Interviewer: The site is a mostly helical surface where acidic and basic side chains lie among hydrophobic ones. How does a binder cover the greasy parts while accommodating the charges? Our target is the PTS lactose/cellobiose transporter subunit IIA from Eubacteriales, and the binder is a nanobody.

Target sequence: MENLEITAVTLISNAGMAKSAAFEALQCVKSGSKEEAFKKLEEGDAYFSEAHRIHADLIQREAAGEDIKASLLMMHTEDQLNSAEMIRSLVRELIDVLI

Starting nanobody: QVQLVESGGGLVQAGGSLKVSCAASGRTFSDLSLAWFRQAPGKEREFVSGISFTGRTTYADSVKGRFTISRDNTKNTVSLQMDSLKPEDTAVYYCAAGYVFRKRLRNPDEYEYWGQGTQVTVSS

Designer: The structures and outcomes we discuss all come from computation, and none from experiment. Residues are numbered sequentially along each chain, without an antibody scheme. Each variant is compared with the best design so far, the incumbent. Initially that is the starting nanobody, which has no reliable placement on the target.

Interviewer: What does F53G do in the binder's CDR2 loop?

Designer: It is predicted to impair binding. Glycine removes the aromatic side chain and adds backbone flexibility, but neither version docks convincingly, so I cannot point to a lost contact.

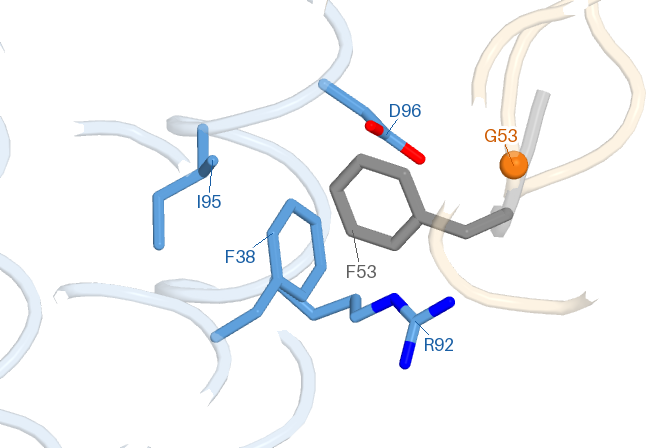
F53G near target Phe38, Arg92, Ile95 and Asp96, with the old side chain gray, the new one orange and target residues blue. Throughout, dashed lines are the polar contacts of just the one model drawn; some don't hold up in repeat predictions, and the text doesn't count them.

Interviewer: And F53V, which keeps a hydrophobic side chain?

Designer: Computed binding goes down here too. The placement remains uncertain, though both results suggest that the size of phenylalanine matters. Phe53 stays.

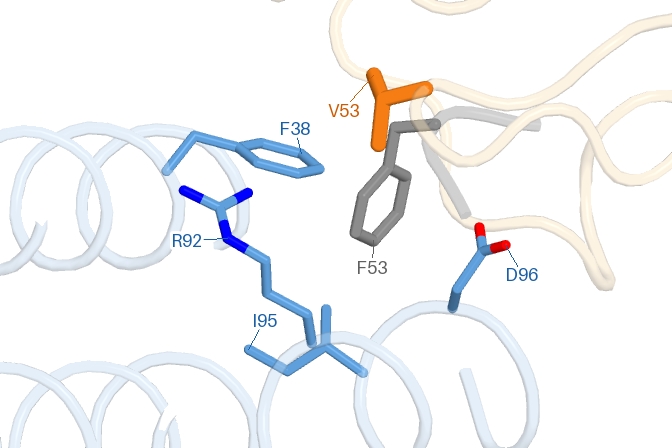
F53V with target Phe38, Arg92, Ile95 and Asp96.

Interviewer: What about K103M in CDR3?

Designer: That edit is predicted to be deleterious. It exchanges a positive charge for a neutral, flexible chain, but without a dependable complex the cause is unclear.

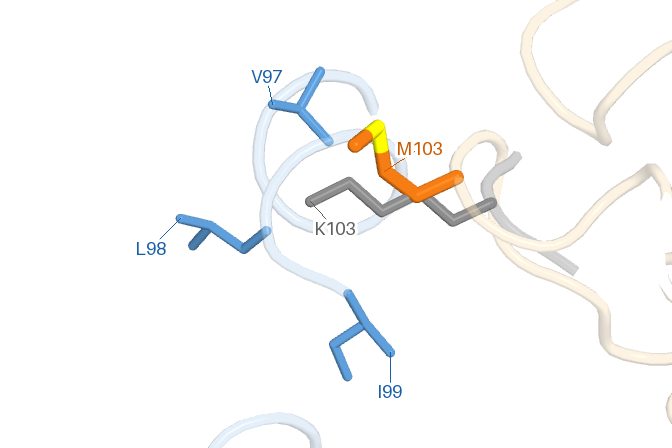
K103M beside target Val97, Leu98 and Ile99.

Interviewer: How does R56K fare in CDR2?

Designer: It is predicted to improve binding. The nanobody now takes a defined position, with Lys56 forming a salt bridge to target Glu93. Lysine's compact charged tip may fit there better than arginine's broad one, although there are no trustworthy arginine contacts to compare. This variant becomes the incumbent.

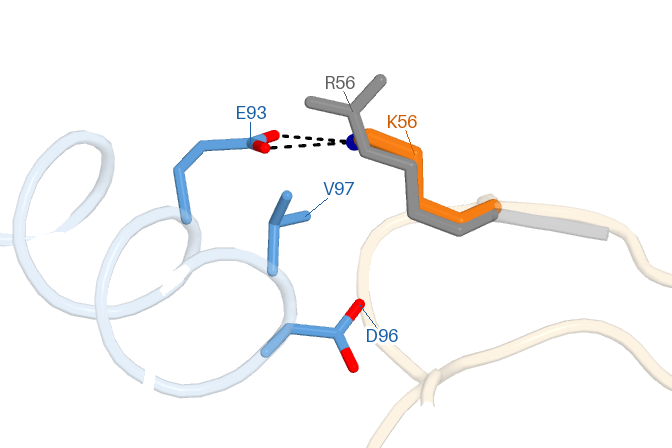
R56K with target Glu93, Asp96 and Val97.

Interviewer: What happens with D31V in CDR1?

Designer: Computed binding goes up sharply. Asp31 makes a salt bridge with target Arg92, but also sits near the like charge of target Asp45. Valine gives up both and rests against target Leu41 and Glu42. Binder Ser30 also gains a hydrogen bond to Asp45, and Phe53 reaches Leu41. I infer that relieving repulsion and adding nonpolar contact outweigh the lost bridge. The incumbent now carries R56K and D31V.

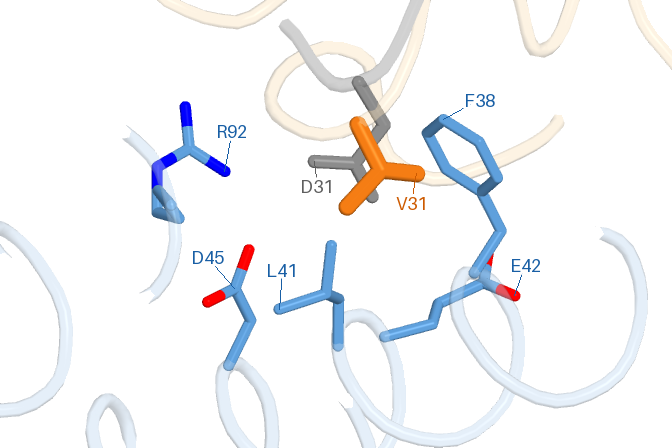
D31V among target Phe38, Leu41, Glu42, Asp45 and Arg92.

Interviewer: And V100Y in CDR3?

Designer: It is predicted to impair binding severely. Val100 only grazes target Phe38 and Asp96, and with tyrosine the complex is no longer well defined. Perhaps the ring crowds the interface or reshapes the loop.

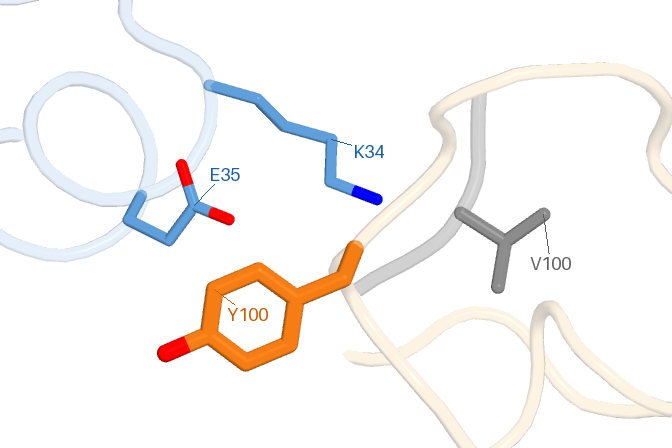
V100Y laid onto the earlier design's pose, with target Lys34 and Glu35.

Interviewer: Back at position 53, what does F53D do?

Designer: Computed binding goes down steeply. In the incumbent, Phe53 nestles against target Phe38, Leu41, Arg92 and Asp96, with a backbone hydrogen bond to Arg92. With aspartate, no reliable arrangement emerges. It probably leaves the hydrophobic patch uncovered while bringing negative charge near Asp96.

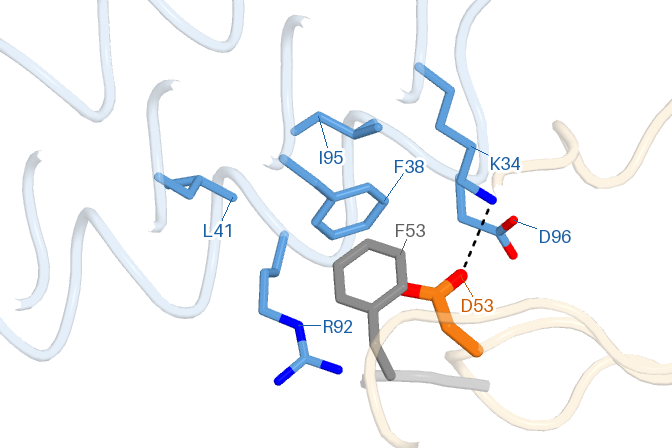
F53D with target Lys34, Phe38, Leu41, Arg92, Ile95 and Asp96.

Interviewer: How about S30H in CDR1?

Designer: It is predicted to be strongly deleterious. Ser30 hydrogen-bonds to target Asp45 and, through its backbone, to target Arg92. Histidine keeps both bonds and adds packing against Asp45, so the contacts do not explain the decline.

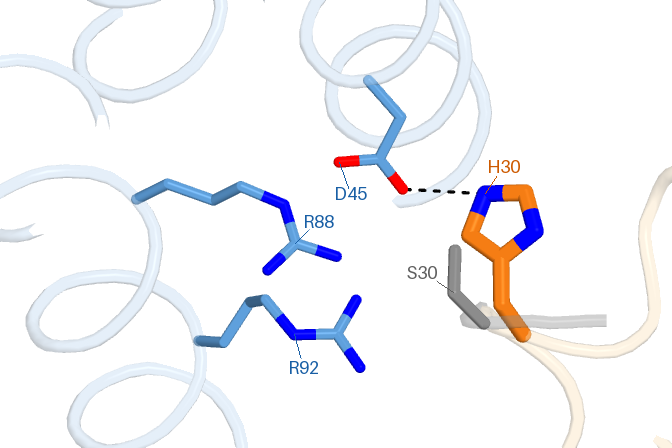
S30H with target Asp45, Arg88 and Arg92.

Interviewer: And S30K at the same position?

Designer: This is predicted to impair binding greatly. Lysine could in principle pair with Asp45, yet the defined placement seen with serine disappears. Both replacements are larger than serine, so space may be tight.

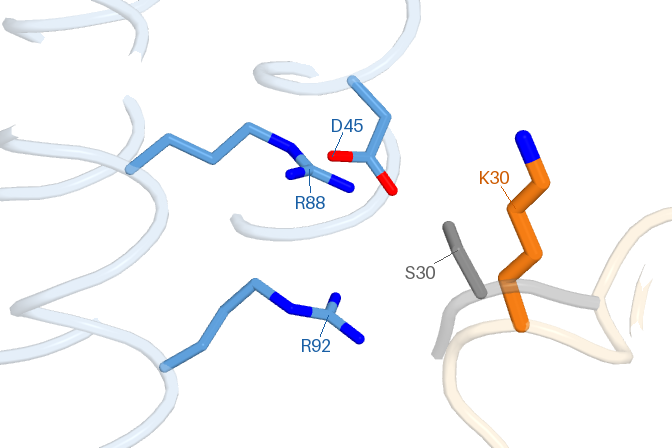
S30K beside target Asp45, Arg88 and Arg92.

Interviewer: F53Y adds a hydroxyl to the ring. What follows?

Designer: Computed binding goes down by a wide margin. Tyr53 retains the contacts with target Phe38, Arg92 and Asp96, and adds hydrogen bonds to the backbone of the latter two. However, both it and binder Val31 lose contact with target Leu41. Accommodating the hydroxyl may shift the loops off that leucine.

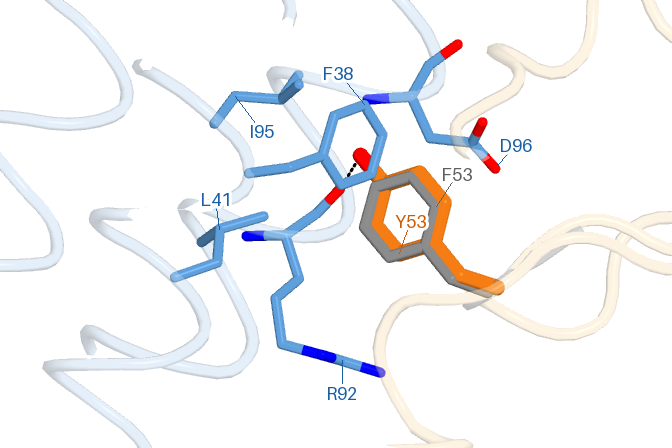
F53Y with target Phe38, Leu41, Arg92, Ile95 and Asp96.

Interviewer: What about F53E?

Designer: It is predicted to be highly deleterious. Phenylalanine's packing gives way to an uncertain complex. Glutamate reaches farther than aspartate but presumably shares its problem, a charge where a nonpolar ring fits.

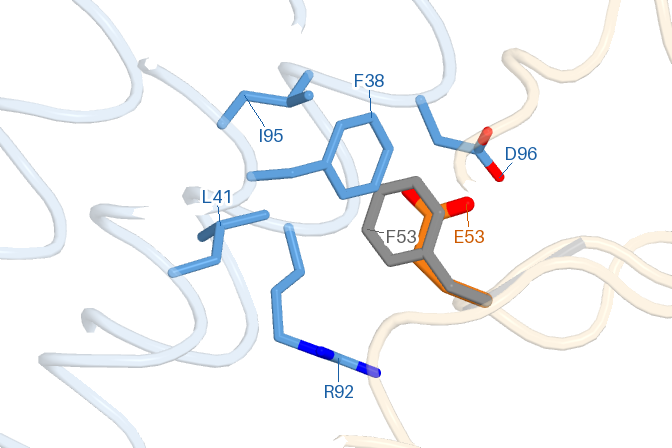
F53E laid onto the earlier design's pose, with target Phe38, Leu41, Arg92, Ile95 and Asp96.

Interviewer: How does F101V fare in CDR3?

Designer: It is predicted to be beneficial. Phe101 lies against target Lys34, Phe38, Ile95 and Ile99. Valine keeps Phe38 and Ile99, releases the other two and touches target Asp96. Meanwhile, binder Phe53 gains contact with Ile95, suggesting that the smaller residue makes room for that ring. F101V joins R56K and D31V in the incumbent.

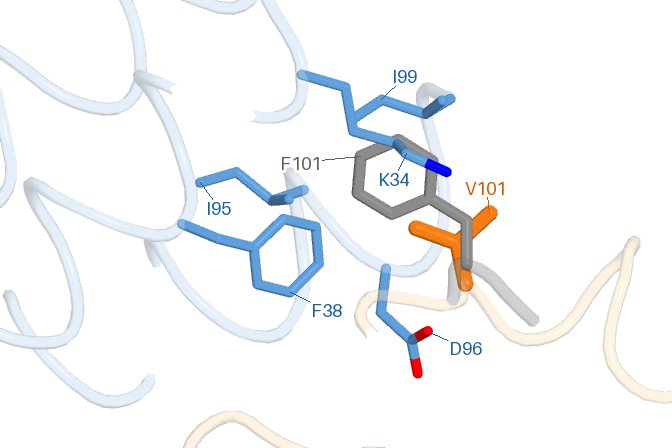
F101V among target Lys34, Phe38, Ile95, Asp96 and Ile99.

Interviewer: And S52Y in CDR2?

Designer: Computed binding goes down markedly. Ser52 hydrogen-bonds to target Asp96, whereas the tyrosine variant finds no convincing position. Tyrosine also has a hydroxyl, but holds it much farther from the backbone on a ring that probably does not fit.

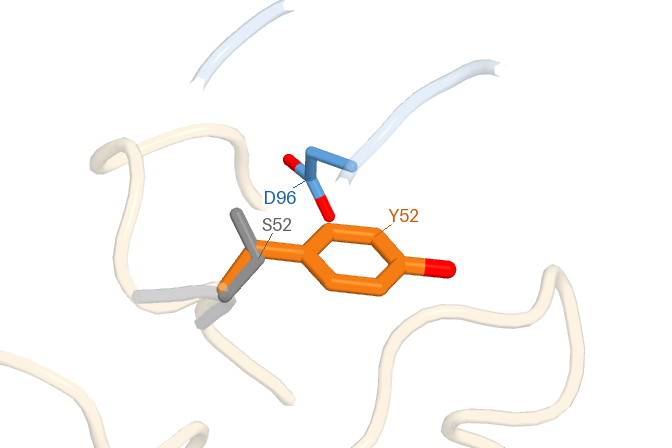
S52Y laid onto the earlier design's pose, with target Asp96.

Interviewer: What does R104S do in CDR3?

Designer: It is predicted to impair binding heavily. Arg104 has no persistent contact with the target, yet serine leaves the docking unresolved. Direct contacts cannot account for this; the arginine might support the loop's shape or contribute through its charge.

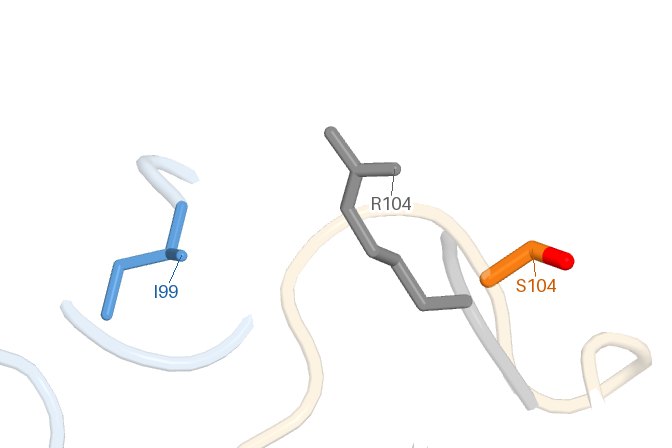
R104S laid onto the earlier design's pose, with target Ile99.

Interviewer: And N107D, farther along that loop?

Designer: That is predicted to be neutral. Neither asparagine nor aspartate steadily touches the target, which may be why the added charge is tolerated. The incumbent keeps Asn107.

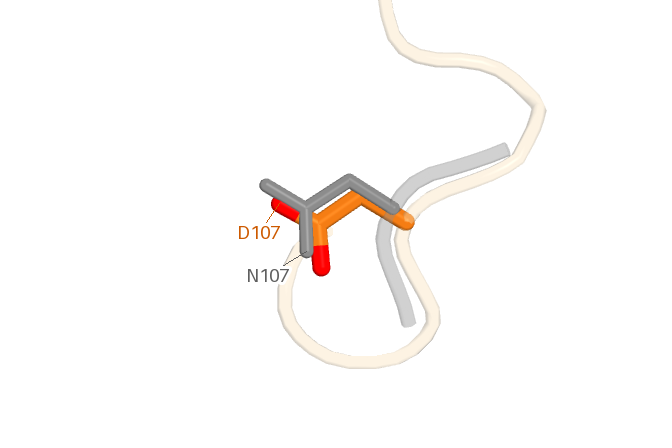
N107D, with no target residue close enough to be drawn.

Interviewer: How about Y99Q, also in CDR3?

Designer: Computed binding stays about level. Like tyrosine, glutamine lies against target Phe38 and makes a backbone hydrogen bond to target Lys34, while binder Arg102 gains contact with target Val97. The ring seems dispensable, but the edit is not carried forward.

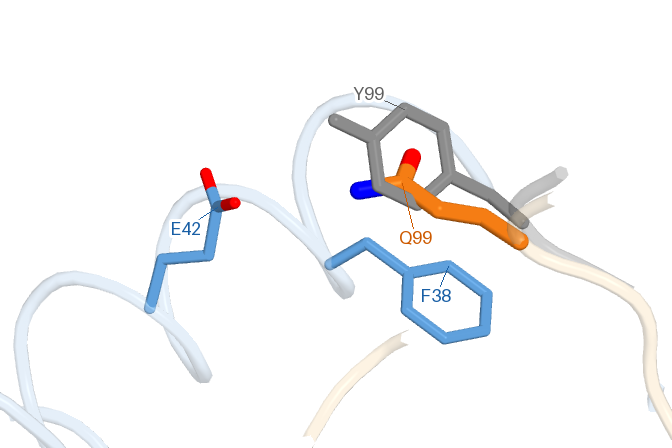
Y99Q with target Phe38 and Glu42.

Interviewer: What happens with R102Y in the same loop?

Designer: It is predicted to be neutral overall. Arg102 forms salt bridges with target Glu93 and Asp96. Tyrosine loses these, keeps the packing and backbone bonding to Asp96, and adds a bond between their backbones. Both it and binder Lys56 gain contact with target Val97. However, binder Thr54 loses its packing on target Glu93, Val101 leaves target Ile99, and Arg104 approaches the like charge of target Lys34. The gains and losses appear to cancel, and Arg102 stays.

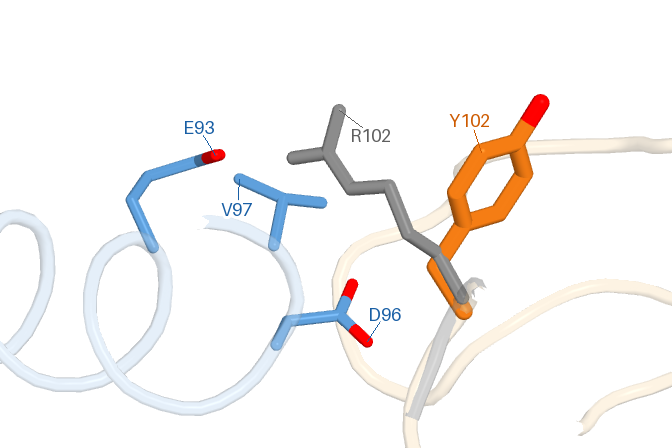
R102Y with target Glu93, Asp96 and Val97.

Interviewer: Which design comes out best overall?

Designer: The one carrying D31V, R56K and F101V. Its predicted binding is far better than the starting nanobody's, although the modelled interface is only moderately certain.

Final sequence: QVQLVESGGGLVQAGGSLKVSCAASGRTFSVLSLAWFRQAPGKEREFVSGISFTGKTTYADSVKGRFTISRDNTKNTVSLQMDSLKPEDTAVYYCAAGYVVRKRLRNPDEYEYWGQGTQVTVSS

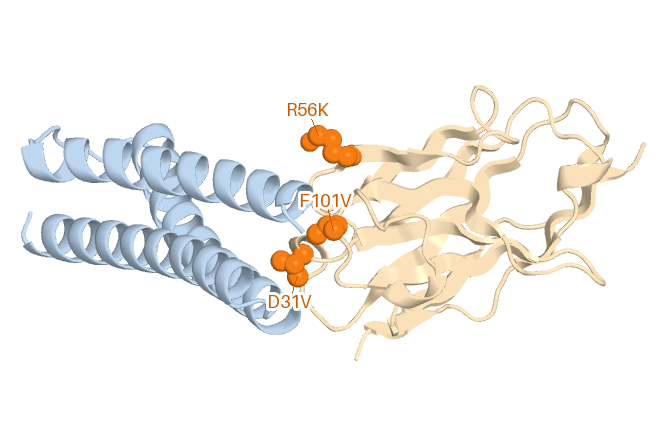
The whole final complex, with the target pale blue, the binder pale orange and side chains that differ from the start as orange spheres.

Interviewer: So what does this target want from a binder?

Designer: The predictions favor a closely fitted nonpolar center. Binder Phe53 covers target Phe38, Leu41 and Ile95, with small hydrophobic residues alongside: Val31 against Leu41, and Val101 against Phe38 and Ile99.

Around that center, they favor short hydroxyl side chains facing target acids, with binder Ser30 at Asp45, and Ser52 and Thr54 at Asp96. Binder Lys56 pairs with Glu93, and Arg102 with Glu93 and Asp96, though tyrosine serves about as well at 102. Binder Arg27 and Thr28 engage target Glu42, and Glu110 pairs with target Lys34, but these positions and Thr54 are untested by edits.

In the binder, the predictions argue against an acid at 31, against shrinking, charging or adding a hydroxyl to Phe53, and against bulky side chains at 30, 52, 100 and 101. They also favor keeping Arg104, even though it makes no lasting contact with the target.